User: The target is an arthropod PNT domain-containing protein.

Target sequence: MPAQVPPLTPGTNKKMTEALKASFASWEKEQIKLNIVKDPREWNETAVEHWLSWAIREFSLEGVKLQQFCMRGKDICAMGKEAFLARAPPFMGDILWEHLEILQKGVEYTDCYPP

Starting minibinder: NEEEKEKVEVLKRKLKIWNGLFERYADEIERYIEMGKIEKAKEKFKILKELEEMIRKRFKKMVEELGNEEVYEIYDKVVEKQKEILKKLKKLIN

A model of the two together, with the target as the first chain:
Amino acid sequence: MPAQVPPLTPGTNKKMTEALKASFASWEKEQIKLNIVKDPREWNETAVEHWLSWAIREFSLEGVKLQQFCMRGKDICAMGKEAFLARAPPFMGDILWEHLEILQKGVEYTDCYPP
Amino acid sequence: NEEEKEKVEVLKRKLKIWNGLFERYADEIERYIEMGKIEKAKEKFKILKELEEMIRKRFKKMVEELGNEEVYEIYDKVVEKQKEILKKLKKLIN
């Protein structure tokens, strides 16, 4: 079987990451307001719903249906990109998945500190 | 007015995010071309054209509803650049 080509590497399209960073402050405020933990793998169903509601407003994802994601953060993070994208309209899932991946990677680096 | 400024900044962020997705897919296509996977690049190119159309039509409505000159100018530049990228990629896969 051919090797799986990752969708993108961190160094190939910094514009997407930079655009999403403008929304990080907005999500961080929501997290603090609602007492939602940083690690999306630890989110309960209510936290997932809050994240999706925020993202729909922030990224104009009005075709995303919350009932498709009535699950814990660990379940969403574990299902894989293909399964996740199948639950959302075209392209909207890509934006959601990218934001979710950035949140997970941010925690991975923070898991090793504060040393 | 502060409400209009907020709506302008929100729409600009939305447009930047969607354009970022477009450019990410465009970079992926270039990478397939560099790897010699031209048929895969052609498949992804059809998808990229769909994304360009979706972005252009959706944001046209939002920009028209807001009626702000700065956002119109930004929107026009994004549309022009995406069309330039599509032309470049089409030449590379042909």

Expert: All structures and binding changes here come from computational prediction, and none are laboratory measurements.

User: The first round puts leucine in place of the binder's Ile17 and phenylalanine in place of its Leu51. What happens?

Expert: The pair is predicted to weaken binding. Both residues keep their target neighbors: Ala19, Leu20, Phe59 and Ile95 for position 17, and Phe91 for position 51. However, the binder's Trp18 and Met54 lose contact with Phe91, which may outweigh a new hydrogen bond from its Arg31 to the target's Thr9.

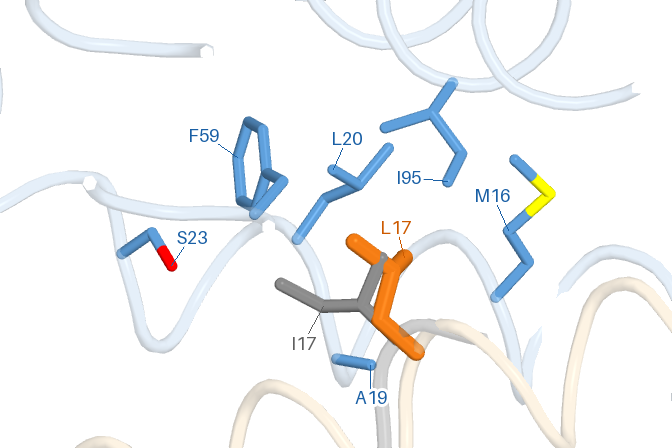
Leucine in place of Ile17 near the target's Ala19, Leu20, Phe59 and Ile95, with the old side chain gray, the new one orange and target residues blue. The close-ups each come from a single predicted structure, whose polar contacts are dashed; only those that persist from model to model count as bonds in the text.

User: What about isoleucine in place of Lys14, with glutamine in place of Glu23?

Expert: Together they are expected to reduce affinity sharply, and no reliable pose emerges. Lys14 hydrogen-bonds to the target's Ser60 and Arg57 backbone, while Glu23 forms a salt bridge with the target's Lys15. Isoleucine cannot make those hydrogen bonds and glutamine lacks the charge, so either could be responsible.

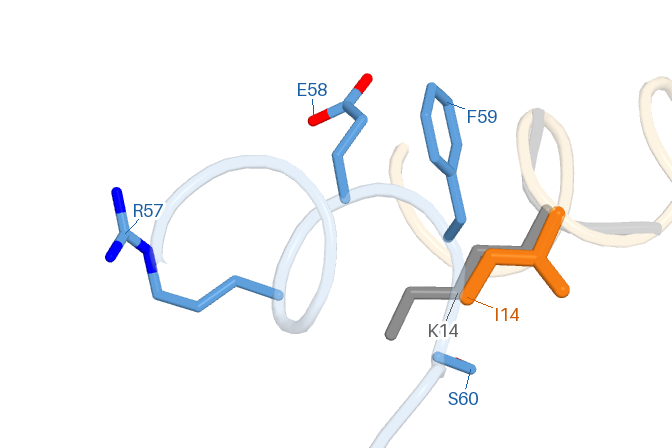
Isoleucine in place of Lys14, laid onto the earlier design's pose, beside the target's Arg57, Glu58, Phe59 and Ser60.

User: And valine in place of Leu21?

Expert: That is computed to be unfavorable. Leu21, on the first helix, rests against the target's Phe91, Asp94 and Ile95. Valine trades Asp94 for Met16, and the binder's Met54 loses Phe91. The shorter side chain probably fills this largely hydrophobic patch less well.

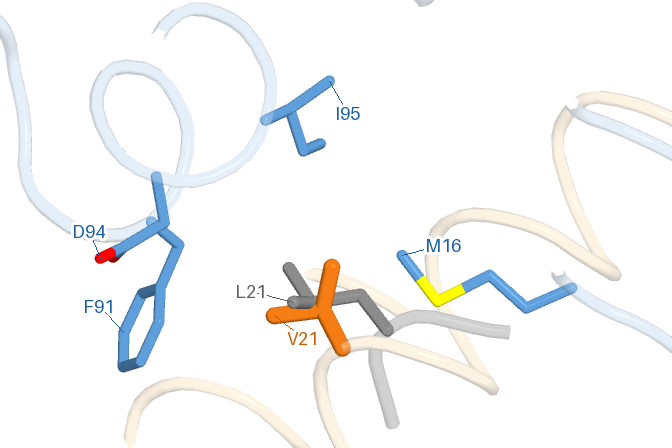
Valine in place of Leu21, with the target's Met16, Phe91, Asp94 and Ile95.

User: How does arginine in place of Asp27 fare?

Expert: It is predicted to impair binding. Asp27 only grazes the target's Leu8 and Thr12, whereas arginine reaches Pro7 and hydrogen-bonds to the Thr9 backbone. Despite further gains nearby, the binder's Lys14 loses its contacts with the target's Arg57 and Glu58, suggesting a cost at the far end of the site.

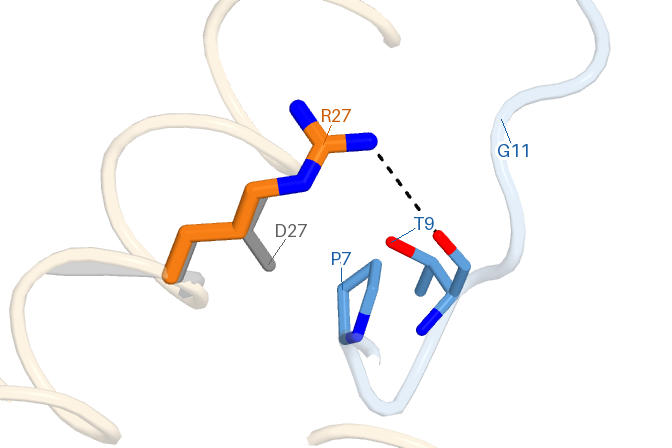
Arginine in place of Asp27 near the target's Pro7, Thr9 and Gly11, with the old binder laid onto the new pose.

User: What does phenylalanine in place of Leu51 do alone?

Expert: This mutation is expected to reduce affinity. From the second helix, the ring still meets the target's Phe91, but the binder's Trp18 loses Phe91 and Leu61, and Lys14 loses its backbone hydrogen bond. The extra bulk may crowd the core, which could also account for the first round.

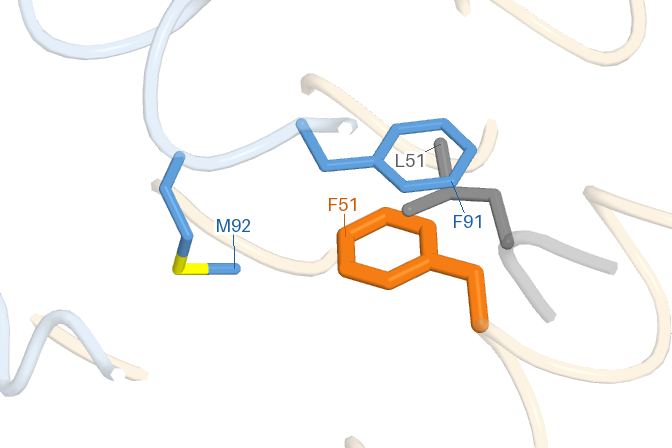
Phenylalanine in place of Leu51, beside the target's Phe91 and Met92.

User: Next is serine in place of Trp18.

Expert: Binding is predicted to weaken greatly, with no dependable pose. Tryptophan lies among the target's Leu61, Phe91, Met92 and Ile95 and hydrogen-bonds to the Phe59 backbone. Serine is probably far too small to do either job.

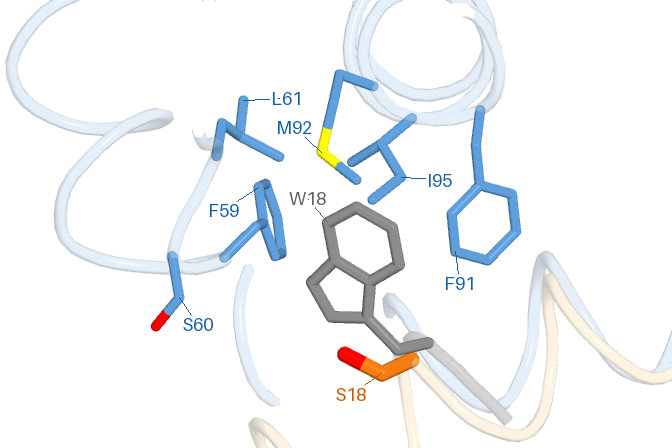
Serine in place of Trp18, with the target's Phe59, Leu61, Phe91, Met92 and Ile95.

User: And phenylalanine in place of the binder's Arg58?

Expert: The change is computed to be unfavorable. Arginine, on the second helix, forms a salt bridge with the target's Glu62 and a hydrogen bond to the Ser60 backbone. Phenylalanine simply leans on Ser60, and its rigid ring may fit poorly beside that loop.

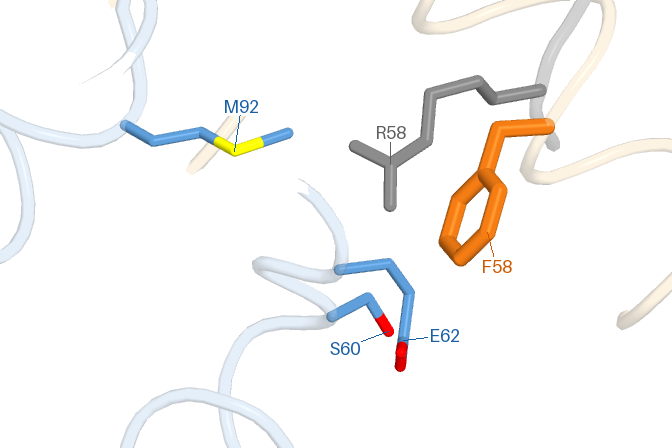
Phenylalanine in place of Arg58, near the target's Ser60, Glu62 and Met92.

User: What comes of leucine in place of Val10, plus arginine in place of Glu28?

Expert: This pair is predicted to strengthen binding, and the design becomes the incumbent. Leucine reaches the target's Glu58, where valine makes no lasting contact. Glu28 brushes the target's Leu8, while arginine has no stable partner. Added packing is a plausible reason, but neither mutation is tested alone.

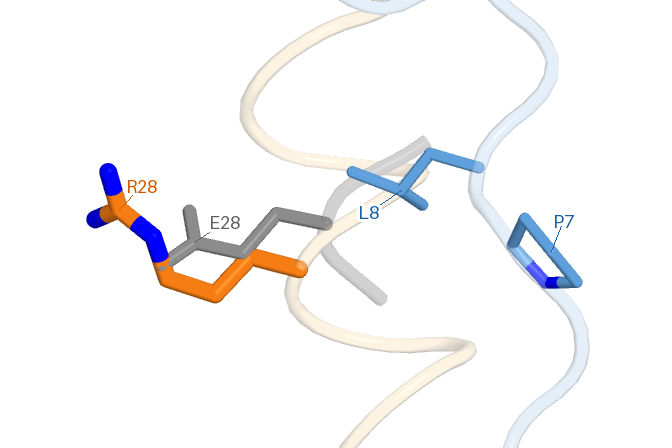
Arginine in place of Glu28, near the target's Pro7 and Leu8.

User: Now phenylalanine in place of Leu10, and glutamine in place of Glu50?

Expert: They are expected to reduce affinity relative to the new incumbent. Phenylalanine keeps the contact with the target's Glu58, and glutamine just reaches its Phe91. The binder's Arg24 and Met54 even gain contacts, so the contacts don't explain this result.

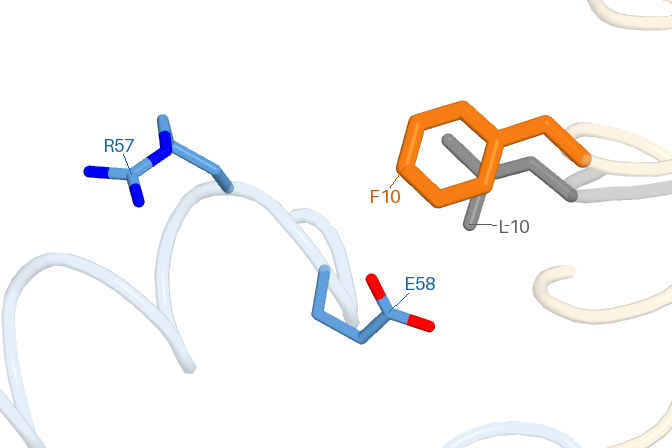
Phenylalanine in place of Leu10, beside the target's Arg57 and Glu58.

User: How about asparagine in place of Leu51?

Expert: It is computed to be strongly unfavorable. Asparagine only skims the target's Pro90 and Phe91. Its binder neighbors pick up contacts there, but Leu10 and Ile17 lose some of theirs, and Trp18 loses its hydrogen bond. With phenylalanine also faring worse, position 51 seems to need a medium-sized hydrophobic residue.

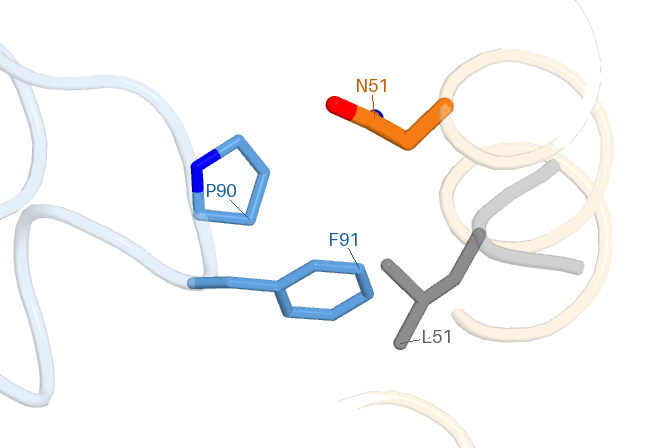
Asparagine in place of Leu51, with the target's Pro90 and Phe91.

User: What about isoleucine in place of Trp18, with valine in place of Arg24?

Expert: The combination is predicted to impair binding severely. Isoleucine hardly reaches the target's Phe59 and Leu61 and cannot supply tryptophan's hydrogen bond. Valine touches the target's Leu8 but gives up Met16 and the salt bridge to Glu98. New contacts around Phe91 and Asp94 evidently don't compensate, though the blame cannot be divided.

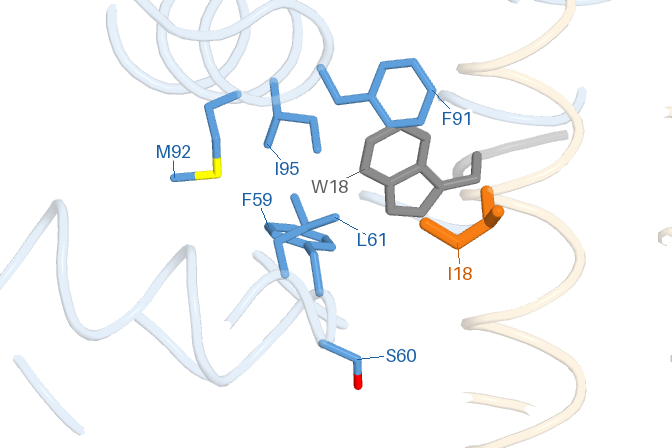
Isoleucine in place of Trp18, among the target's Phe59, Leu61, Phe91, Met92 and Ile95.

User: And leucine in place of Arg58?

Expert: Leucine is expected to enhance affinity, so it joins the incumbent. It stays against the target's Ser60 while giving up the backbone hydrogen bond and the Glu62 salt bridge, which therefore seem dispensable. Phenylalanine touches Ser60 too, so leucine's advantage may be its more compact shape, although the contacts don't show this.

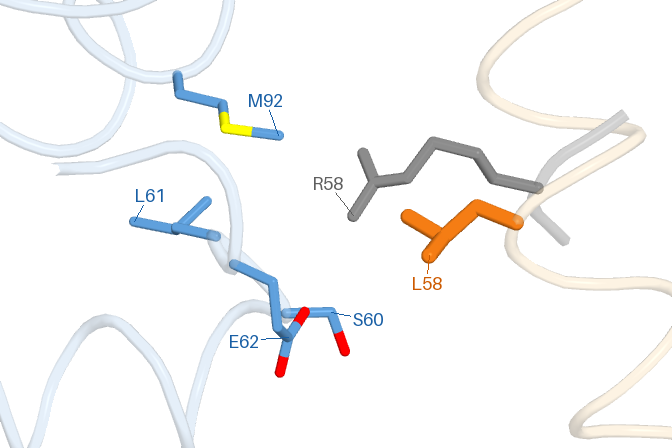
Leucine in place of Arg58, near the target's Ser60, Leu61, Glu62 and Met92.

User: What does proline in place of Arg24 do?

Expert: A large drop in affinity is predicted. Arginine lies along the target's Leu8 and Met16, hydrogen-bonds to Asn13 and pairs with Glu98. Proline touches only Leu8 and Thr12, and the binder's Tyr25 loses its hydrogen bond to the target's Asp94. Besides removing the charge, proline probably distorts the helix.

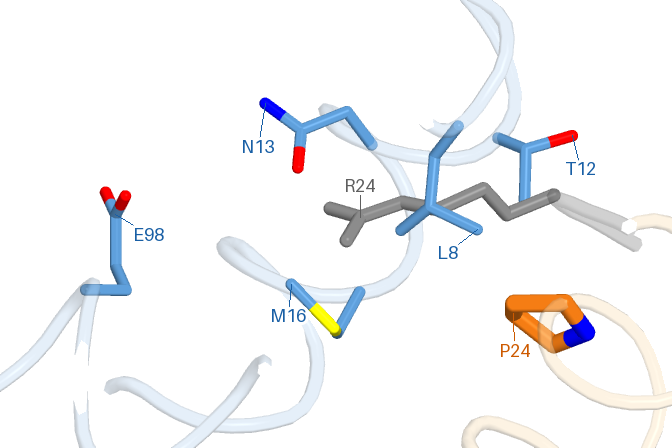
Proline in place of Arg24, with the target's Leu8, Asn13, Met16 and Glu98.

User: How does valine in place of Ile17 fare?

Expert: It is predicted to improve binding and is carried forward. Valine meets the same target residues as isoleucine: Ala19, Leu20, Phe59 and Ile95. The contacts leave the gain unexplained, but a slightly smaller side chain may sit more comfortably there.

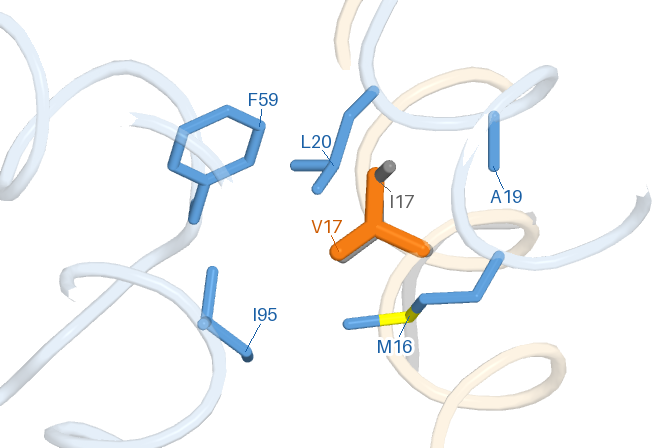
Valine in place of Ile17, among the target's Ala19, Leu20, Phe59 and Ile95.

User: And glutamate in place of Asp27?

Expert: Predicted binding is essentially unchanged, so the incumbent stays. Aspartate now hydrogen-bonds to the target's Thr9 and touches Thr12. The longer glutamate bonds to Thr12 instead, and the binder's Arg31 loses its bond to Thr9. This edge seems to tolerate rearrangement.

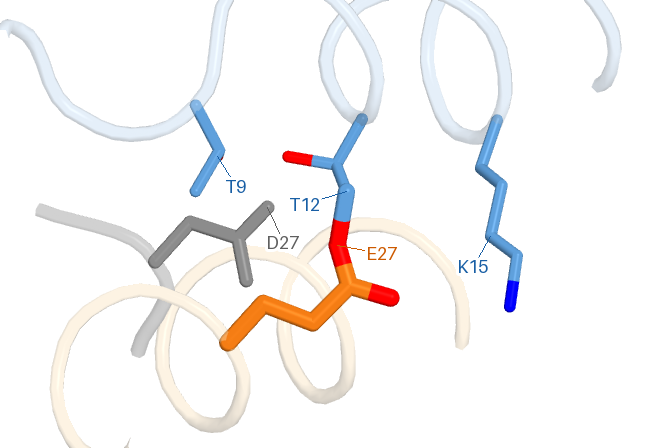
Glutamate in place of Asp27, near the target's Thr9, Thr12 and Lys15.

User: What about arginine in place of Met35, with tyrosine in place of Met54?

Expert: These are computed to be about neutral and are not kept. Position 35 goes from no lasting contact to grazing the target's Gln4. Tyrosine exchanges methionine's contact with the target's Phe91 for Met92 and a hydrogen bond to Glu62. Meanwhile, the binder's Trp18 loses Leu61 and its Leu58 loses Ser60, so gains and losses may cancel.

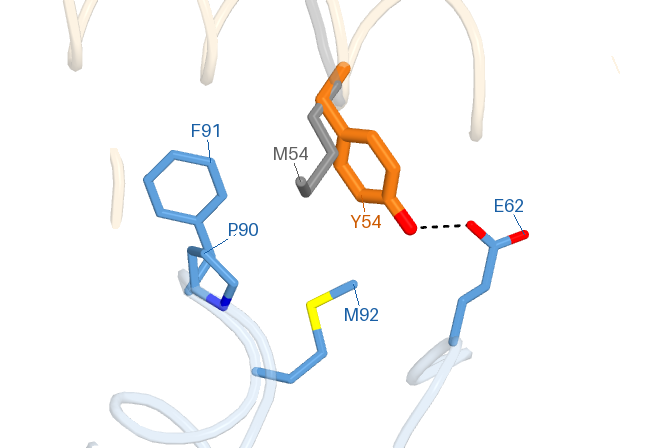
Tyrosine in place of Met54, with the target's Glu62, Phe91 and Met92.

User: Suppose tyrosine in place of Met54 comes with glutamate in place of Asp27?

Expert: Affinity is expected to stay much the same, and the incumbent stands. Tyrosine makes the same exchange, with the same losses at the binder's Trp18 and Leu58. Glutamate gives up the bond to the target's Thr9 and only brushes Thr12 and Asn13, suggesting that this bond matters little.

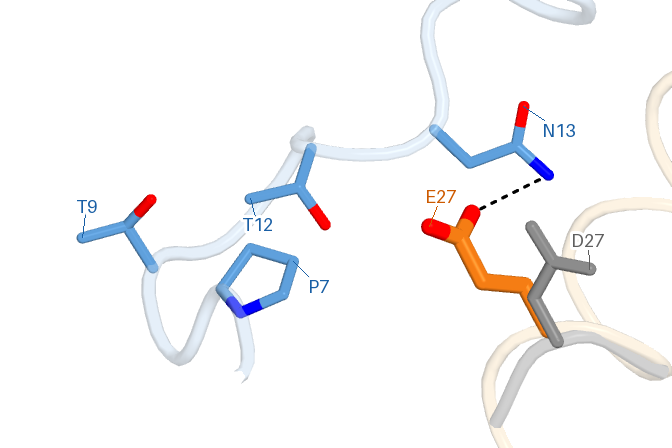
Glutamate in place of Asp27, near the target's Thr9, Thr12 and Asn13.

User: And tyrosine in place of Arg31, plus threonine in place of Ile47?

Expert: No clear change in binding is predicted, and neither is adopted. Tyrosine drops arginine's hydrogen bond to the target's Thr9, while threonine preserves isoleucine's contact with the target's Phe91. Both positions appear fairly forgiving.

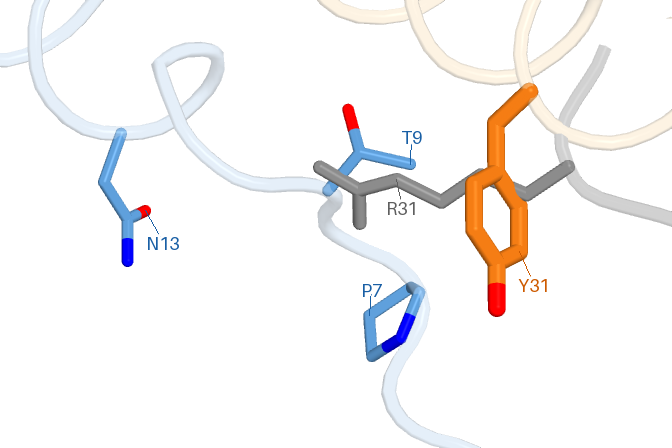
Tyrosine in place of Arg31, near the target's Pro7, Thr9 and Asn13.

User: Which design is best overall?

Expert: The incumbent with Leu10, Val17, Arg28 and Leu58. It is predicted to bind far more strongly than the starting design, with a confidently modelled interface.

Final sequence: NEEEKEKVELLKRKLKVWNGLFERYADRIERYIEMGKIEKAKEKFKILKELEEMIRKLFKKMVEELGNEEVYEIYDKVVEKQKEILKKLKKLIN

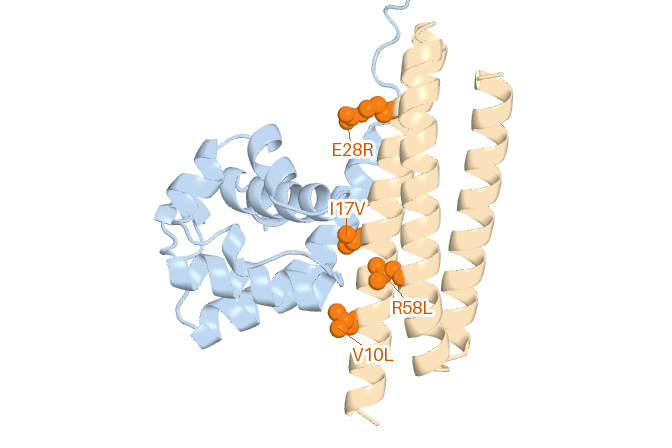
The whole final complex, with the target pale blue, the binder pale orange and side chains that differ from the start as orange spheres.

User: What does this target want from a binder?

Expert: The predictions favor a closely fitted hydrophobic core against the target's Phe59, Phe91 and Ile95. On the binder, that means tryptophan at 18, supplying bulk and a backbone hydrogen bond, valine at 17, and leucines at 21 and 51. Leucine is also favored at 58, and possibly at 10.

Around the core, they favor keeping the binder's Arg24 opposite the target's Glu98 and, on joint evidence only, its Lys14 by Ser60 and Glu23 by Lys15. Binder positions 31, 35, 47 and 54 look more tolerant, and 27 accepts either acidic residue.

The changes to avoid, by these predictions, are smaller residues at 18 or 21, phenylalanine at 51 or 58, asparagine at 51, arginine at 27 and proline at 24.